Client: My target is a class I SAM-dependent methyltransferase: MVTLSPSPEHMPHQQRRIAESFGTDATRYDRTRPHYPRALADAVLDGLDGRRVLDVGIGTGLSALPFRAAGADVVGIEVDERMAEVARSKGFVVETARFEEWDPAGRTFDAVIAGQTWHWVDPDTGARQAARVVRPGGRIALFWNAAEPEPAVASAFARVYRDVDTGLPFTPFATSATTGQDRFLEPAEAGLLRTGDFAPPERLQLAWTATITRQAWLDQVPTNGGHHLIPADQLTLLLNGLGAVVDAHGGTFTMRYTTHATVARRL

My starting nanobody is: QLQLVESGGGLVQAGGSMRLSCAASRNILAAILGWHRQAPGKQRELVAKIDGSSPDYADSVKGRFTISRDNTKNTVYLQMNSLKVEDTAVYYCAALMGLTQDFYWGQGTQVTVSS

Predicted starting complex, target first:
């Protein structure tokens, strides 16, 4: 059996290993993560006079792509320089910073967006910073993809995770990924309202699907949070088991996505 | 992305008390938080978890351990009372982001309960 990762077997030096893993795998992250639907960008930009967008936590640029396709001029903020370099390679202007501490230098924007990001942001500090840079009449849009394999595949994946000694604290796919969106949305919405600078947020859900191949799935799984800490021999068993589930399903499966968004107008 | 760092472990006599802390590098409002432990030669086991303000405990620690969170400090705690020798383990902080199904572990802190 061949070890597939430079990560050593479950090391207690998790801070260094975690930082090294994400930074060295930015291109892998980019190719394995879902995009966002164009309809999201269209809804956020509808009715705006300008198209200048700040993308908080732009990452490798996936959240910004539909906005640029819809005609936005996007400036990104990203804390991880290696993720930022991938976004720059796609032509995005990216500033390496934490949003809460970022100096806007007198700039304002027609919209602030954040994909898979705002749950990391302090809801009060982040909302106040957004209020400073979004012009009156502009928008903030905060959104997340939730992904859930079709039910039979999800159940089979959960069984593989239970059978392999991964050391993960929970069984992936044992519960629906679409439950608990309020845990992400409510703190963000409350923070925006507490500023007094935003109208009541409005929610948007967009359902969509993708066909996932065996190869794409097994390429993605090691990049999921915490998976880099699975011992190499157990990761191999996990990947073999997950691959077998996909094989039994005909070599592909349907991933069901829901994009959950909350959008607020700047007063 | 999220880093978790445990502290507060060490040596304690049976019957004693100890509080573990876990500092998160990012805001944890959306997280289900937990403590796990791994005794020598055993599999890692869930000790306690907290979803919002709703805690849940393994039977072996009910009434003795309390999980709590301070969202303003991005910290989760495990208060351990009436400690027993069998509580000796490395204790790990864990976080689950349910919507994205991402899992995160801390590095662990050793708790040793002497008789």
């Amino acid at each position: 059996m061949v070890t597939l990762s430079p990560s050593p077997e479950h090391m207690p030096h998790q801070q260094r290993r975690i930082a090294e893993s994400f930074g060295t795998d930015a291109t892998r992250y980019d190719r394995t993560r879902p995009h966002y639907p164009r309809a999201l960008a269209d809804a956020v930009l509808d009715g705006l006079d300008g198209r200048r967008v700040l993308d908080v936590g732009i990452g490798t640029g996936l959240s910004a792509l539909p906005f640029r396709a819809a005609g936005a001029d996007v400036v990104g903020i990203e804390v991880d320089e290696r993720m930022a370099e991938v976004a720059r390679s796609k032509g995005f202007v990216v500033e390496t910073a934490r949003f809460e501490e970022w100096d806007p230098a007198g700039r304002t924007f027609d919209a602030v967006i954040a994909g898979q990001t705002w749950h990391w942001v302090d809801p009060d500090t982040g909302a106040r910073q957004a209020a400073r840079v979004v012009r009156p009449g502009g928008r903030i849009a905060l959104f997340w993809n939730a992904a859930e394999p079709e039910p039979a595949v999800a159940s089979a994946f959960a069984r593989v995770y239970r059978d392999v000694d991964t050391g993960l604290p929970f069984t992936p796919f044992a519960t629906s990924a679409t439950t608990g969106q309020d845990r992400f949305l409510e703190p963000a919405e409350a923070g925006l309202l507490r500023t007094g600078d935003f109208a009541p947020p409005e929610r948007l859900q967009l359902a969509w699907t993708a066909t996932i191949t065996r190869q794409a799935w097994l390429d993605q799984v090691p990049t999921n949070g915490g998976h880099h800490l699975i011992p190499a021999d157990q990761l191999t068993l996990l990947l073999n088991g997950l691959g077998a589930v996909v094989d039994a399903h005909g070599g592909t499966f349907t991933m069901r996505y829901t994009t959950h968004a909350t959008v607020a107008r700047r007063l | 992305q999220l880093q978790l760092v445990e502290s507060g472990g060490g040596l304690v006599q049976a019957g004693g008390s100890m509080r573990l802390s876990c500092a998160a590098s990012r805001n944890i409002l959306a997280a289900i938080l937990g403590w796990h432990r791994q005794a020598p030669g055993k599999q890692r086991e869930l000790v306690a978890k907290i979803d919002g303000s709703s805690p849940d405990y393994a039977d072996s620690v009910k009434g003795r351990f309390t999980i709590s969170r301070d969202n303003t400090k991005n910290t989760v705690y495990l208060q351990m009372n009436s400690l027993k020798v069998e509580d000796t383990a490395v204790y790990y902080c864990a976080a689950l982001m349910g919507l994205t199904q991402d899992f995160y572990w801390g590095q662990g802190t050793q708790v040793t309960v002497s008789s």

Where does it sit?

Consultant: Numbering each chain sequentially, CDR1 and CDR3 cover the target's His119, Trp120 and Phe184, and CDR2 meets its Arg183. CDR3 also reaches target Trp144 and, with framework help, the loop from Leu168 to Pro172. All structures and outcomes here are computed, not measured in an assay.

Client: The first candidate puts isoleucine in place of Asp102, a CDR3 residue that grazes target Gly225. Does that tighten or loosen the modelled complex?

Consultant: It loosens the modelled complex, so the start remains the working design. The candidate cannot be placed reliably on the target, leaving no contacts to explain why.

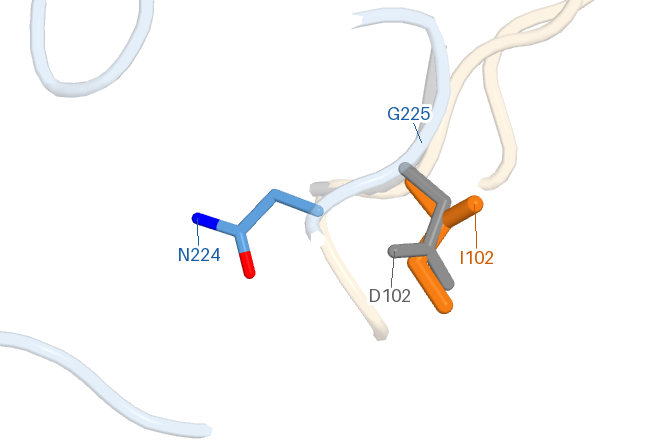
Isoleucine (orange) in place of Asp102 (gray), with target Asn224 and Gly225 (blue). Dashes in these pictures mark polar contacts in a single prediction; only those that persist from model to model count as bonds in the text.

Client: Thr100 in CDR3 just brushes target Gln116. Is isoleucine in its place tolerated without loss of predicted affinity?

Consultant: Yes, and predicted affinity even improves, so Ile100 enters the working design. It lies against target His119, Trp144 and Phe184, whose rings probably suit a larger, nonpolar side chain.

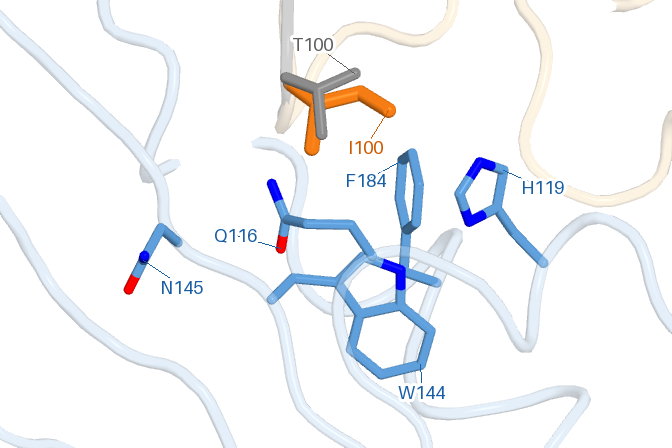
Isoleucine in place of Thr100, with target Gln116, His119, Trp144 and Phe184.

Client: Phe103 in CDR3 rests on target Pro169, Phe170 and Pro172 and shares a backbone hydrogen bond with Gly226. Might aspartate in its place be expected to bind more poorly?

Consultant: Yes, poorer binding is expected. Of those partners only Phe170 remains, and the binder shifts, losing contacts with target His119, Trp144 and Gly225. A charge beside this nonpolar loop is probably costly, as may be the broken backbone bond.

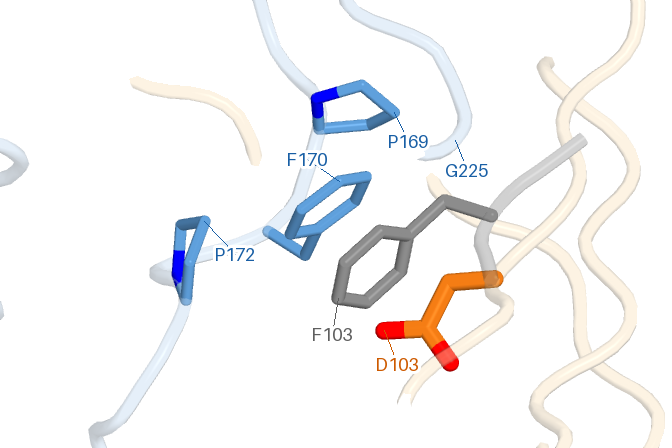
Aspartate in place of Phe103, with target Pro169, Phe170, Pro172 and Gly225.

Client: Arg26 in CDR1 leans on target Trp120, close to the like charge of target Arg98. How should lysine in its place rank against the working design?

Consultant: Level in predicted binding, so Arg26 stays. Lysine still reaches Trp120, though binder Trp105 leaves target Leu168. Either long, positive side chain seems to serve.

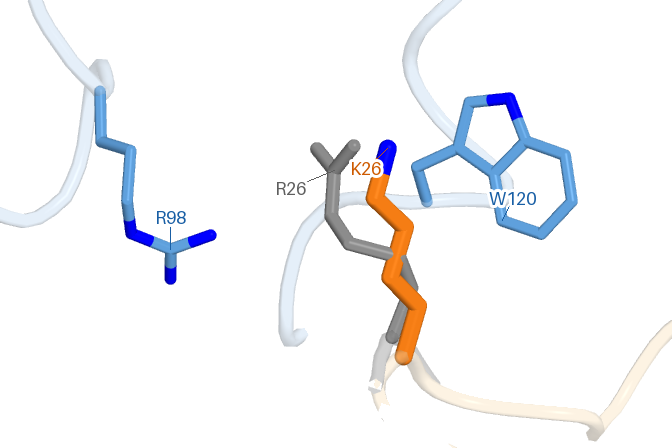
Lysine in place of Arg26, with target Arg98 and Trp120.

Client: Met97 in CDR3 nestles among target His119, Trp120 and Phe184. Can I order phenylalanine in its place without worrying about losing binding?

Consultant: Binding is predicted to improve, and Phe97 joins the working design. It keeps all three partners, while a shift separates binder Ala94 from target Pro169 and binder Asp102 from target Gly225. A rigid ring plausibly fills this aromatic patch better than flexible methionine.

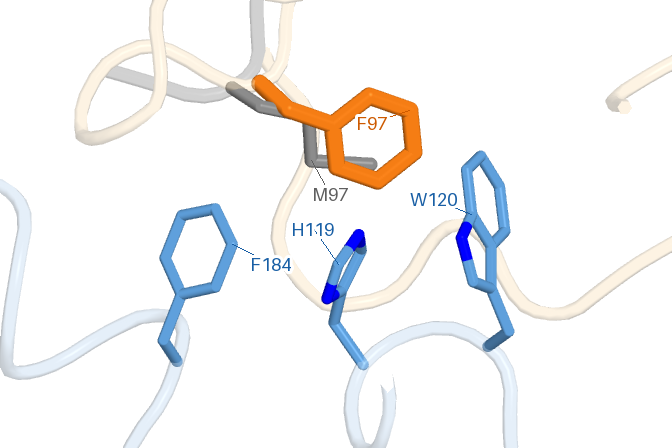
Phenylalanine in place of Met97, with target His119, Trp120 and Phe184.

Client: Does glycine in place of Ile100, which touches target His119, Trp144 and Phe184, tighten or loosen the modelled complex?

Consultant: It loosens it greatly in the prediction, so Ile100 stays. The binder moves, and glycine makes no lasting target contact. Removing the side chain probably uncovers those rings and may make CDR3 floppier.

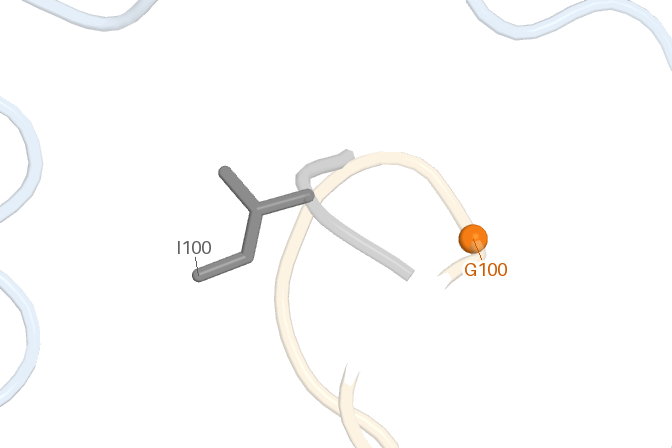
Glycine in place of Ile100, with the old binder laid onto the new pose and no target residue close enough to draw.

Client: Leu99 in CDR3 contacts target Trp144, Ala146, Gln181 and Phe184. Is glutamine in its place tolerated?

Consultant: No, predicted affinity drops. Glutamine retains only Gln181 and Phe184. In the shifted pose, binder Ile32 gains target Arg183, but binder Ile100 and Asn27 lose target Trp144 and His119, respectively. A polar amide seems ill suited to the greasy surface of Trp144 and Ala146.

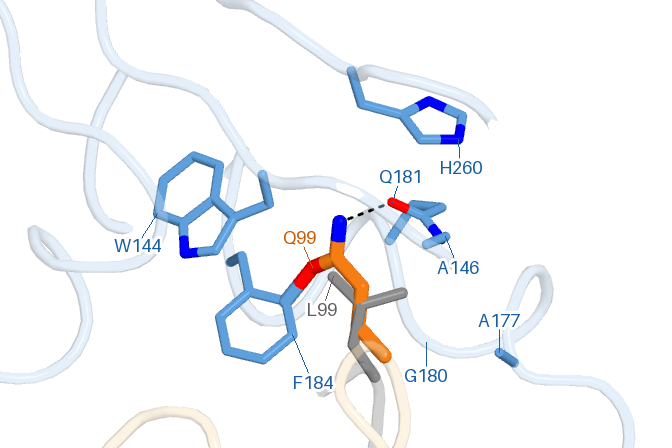
Glutamine in place of Leu99, with target Trp144, Ala146, Gln181 and Phe184.

Client: Asp51 in CDR2 forms a salt bridge with target Arg183. Would you expect poorer binding with tyrosine in its place?

Consultant: Yes, that is the prediction. Tyrosine lies against Arg183 without pairing charges, and binder Asn27 loses its hydrogen bond to target His119. The bulky ring may be what pushes the binder out of position.

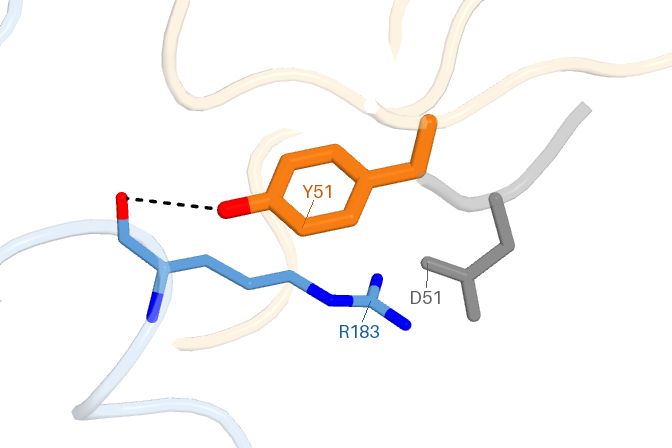
Tyrosine in place of Asp51, with target Arg183.

Client: Where does threonine in place of Phe97 rank, given that the ring meets target His119, Trp120 and Phe184?

Consultant: Far below the working design in predicted binding. Threonine reaches only Trp120. The binder resettles and gains contacts elsewhere, but its Ile100 loses target Trp144 and Phe184, and its Leu99 loses target Gln181. The large residue may help seat its neighbours too.

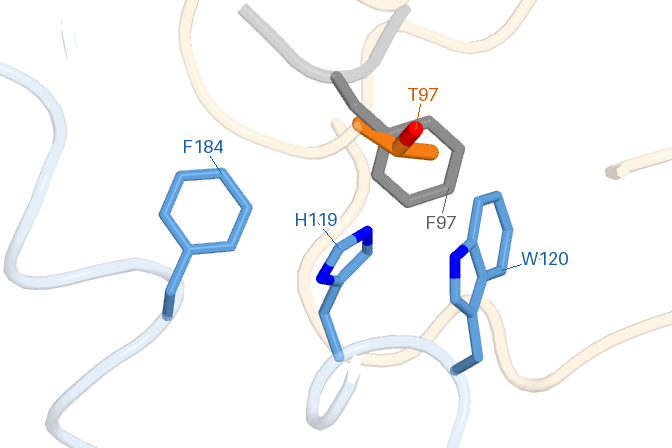
Threonine in place of Phe97, with target His119, Trp120 and Phe184.

Client: Can I safely order phenylalanine in place of Leu99, which sits against target Trp144, Ala146, Gln181 and Phe184?

Consultant: Binding is expected to hold steady, and the working design keeps leucine. With a shift in pose, the ring retains those partners and adds target Gly180 and His260. Nonpolar character seems to matter more here than extra reach.

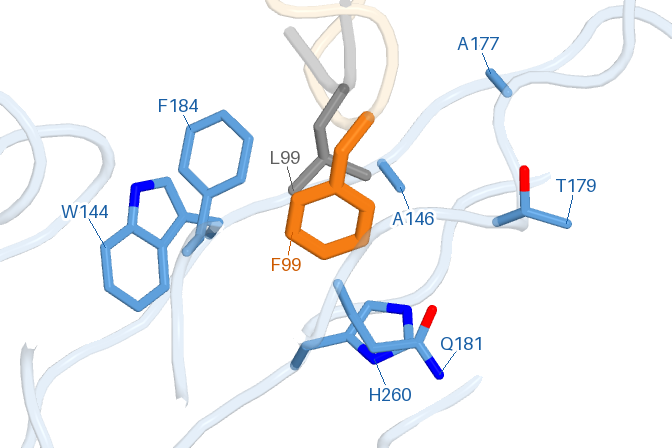
Phenylalanine in place of Leu99, with target Trp144, Ala146, Gln181, Phe184 and His260.

Client: Ala30 in CDR1 touches target Phe184. Is the modelled complex tighter or looser with proline in its place?

Consultant: It is predicted to be looser. Proline keeps Phe184 and adds target Arg183, but the binder shifts and its Leu29 comes off target Pro123. Proline's constrained backbone may distort CDR1.

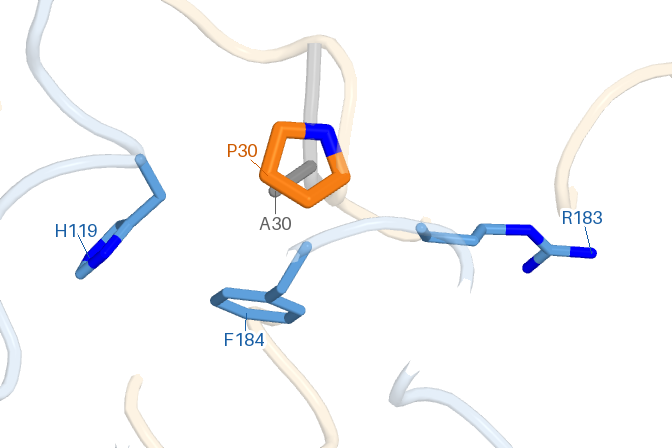
Proline in place of Ala30, with target His119, Arg183 and Phe184.

Client: Is proline in place of Asp51, the salt-bridge partner of target Arg183, tolerated?

Consultant: Yes, with predicted affinity about unchanged, so Asp51 stays. In an adjusted pose, proline makes a backbone hydrogen bond to Arg183, and binder Ile32 also meets that arginine. These contacts may compensate, or the salt bridge may contribute little.

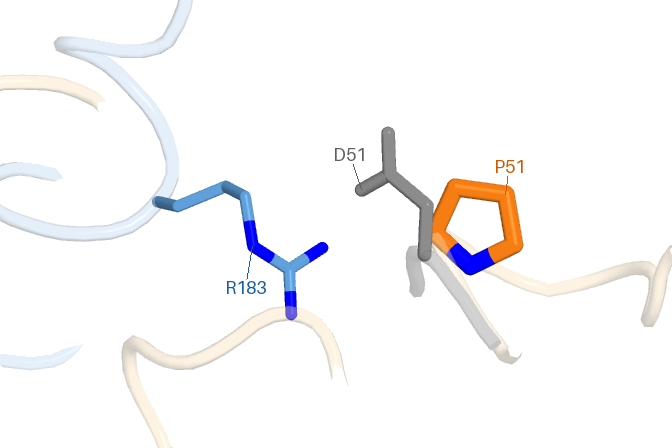
Proline in place of Asp51, with target Arg183.

Client: Might alanine in place of Phe97, amid target His119, Trp120 and Phe184, be expected to weaken binding?

Consultant: Yes, far poorer binding is expected. Alanine touches only Trp120. As the binder moves, its Asn27 trades hydrogen bonds to target His119 and Val121 for one to Trp120, and its Leu29 leaves target Pro123. Like threonine, alanine looks too small to span the patch.

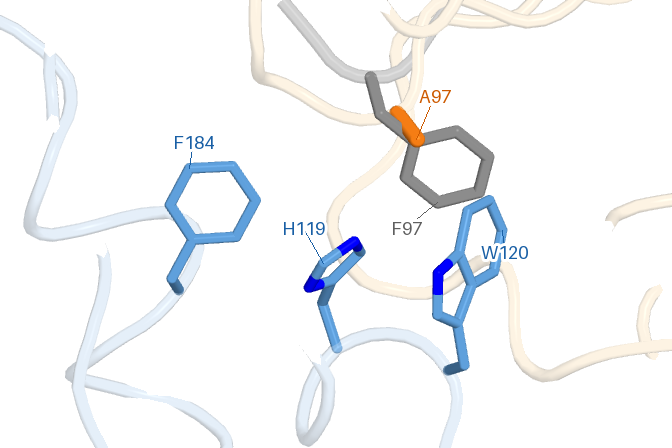
Alanine in place of Phe97, with target His119, Trp120 and Phe184.

Client: The binder's Gly98, in CDR3, hardly reaches target Phe184. How does glutamate in its place rank?

Consultant: Above the working design in predicted binding, so Glu98 is carried forward. It forms a salt bridge with target Arg183, and the pose shifts, bringing binder Ile32, Leu99 and Phe103 against target Arg183, His260 and Leu168, respectively. The charge pairing, the new seating or both could be responsible.

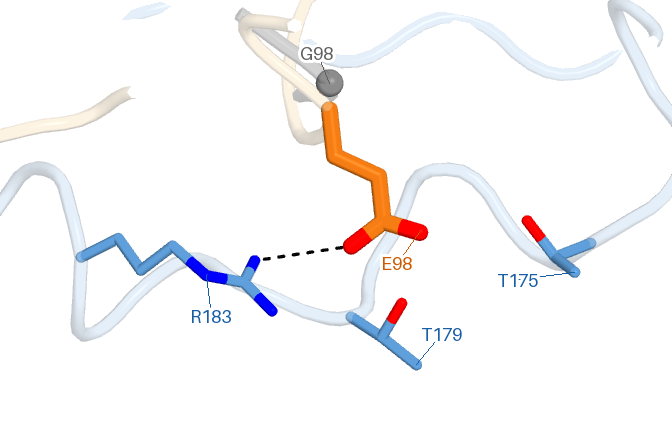
Glutamate in place of Gly98, with target Thr175, Thr179 and Arg183.

Client: Binder Asp51 now lies against target Arg183 as well as pairing with its charge. Can I order asparagine in its place without losing binding?

Consultant: Predicted binding holds about steady, and Asp51 is retained. Asparagine only skims Arg183, and binder Glu98 and Ile32 lose their contacts with it too. Both salt bridges vanish at no clear cost, which cautions against crediting the glutamate's benefit to charge pairing alone.

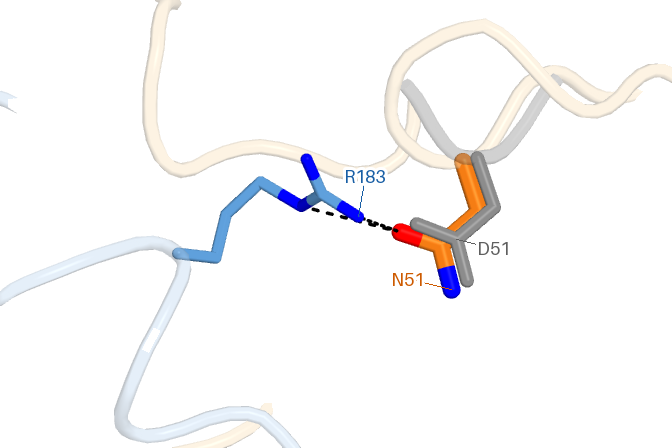
Asparagine in place of Asp51, with target Arg183.

Client: Binder Phe103 now touches target Leu168 to Phe170 and Gly225 to His227, with its backbone bonded to Gly226. Does alanine in its place tighten or loosen the modelled complex?

Consultant: Neither; modelled binding is about the same, and Phe103 stays. Alanine keeps Pro169, Phe170 and the hydrogen bond. The ring appears dispensable here, suggesting that aspartate suffers from its charge or the lost bond, although that change is made in an earlier design.

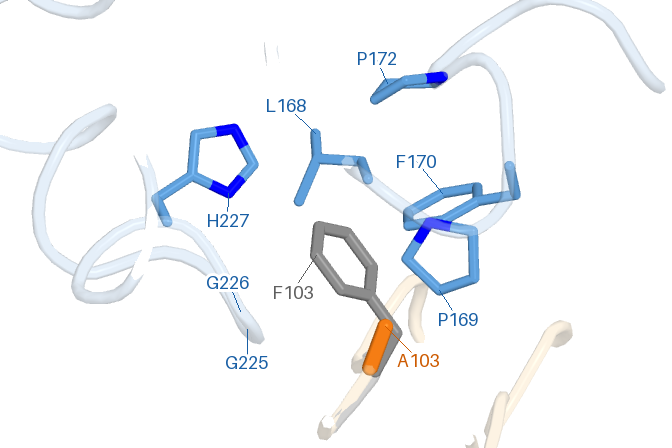
Alanine in place of Phe103, with target Leu168, Pro169, Phe170, Gly226 and His227.

Client: Which design comes out best overall?

Consultant: The one with phenylalanine in place of Met97, glutamate in place of Gly98 and isoleucine in place of Thr100. It is predicted to bind far better than the start, with a confidently modelled interface.

Its sequence is: QLQLVESGGGLVQAGGSMRLSCAASRNILAAILGWHRQAPGKQRELVAKIDGSSPDYADSVKGRFTISRDNTKNTVYLQMNSLKVEDTAVYYCAALFELIQDFYWGQGTQVTVSS

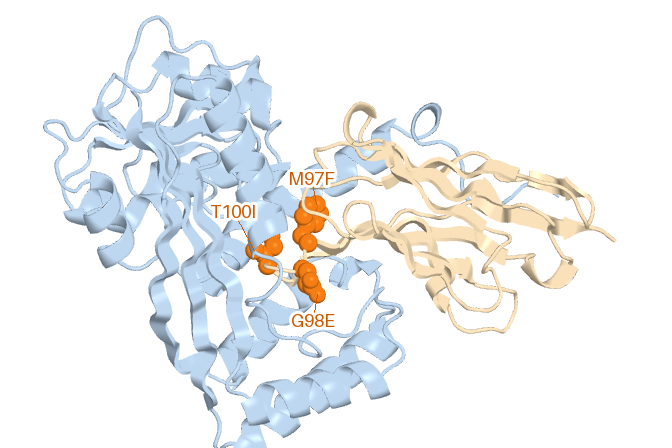
The whole final complex, with the target pale blue, the binder pale orange and the side chains that differ from the start as orange spheres.

Client: So what does this target want from a binder?

Consultant: The predictions favor substantial nonpolar side chains in CDR3 against the target's His119, Trp120, Trp144 and Phe184: phenylalanine at binder position 97, leucine or phenylalanine at 99, and isoleucine at 100. Shrinking 97 or 100 costs most. They also favor glutamate at 98, near target Arg183, while position 51 accepts aspartate, asparagine or proline. At 103, phenylalanine or alanine serves, each keeping the backbone bond to target Gly226.

They disfavor glutamine at 99 and aspartate at 103, where the binder faces nonpolar surfaces, along with tyrosine at 51, proline at 30 and, for reasons the contacts leave open, isoleucine at 102.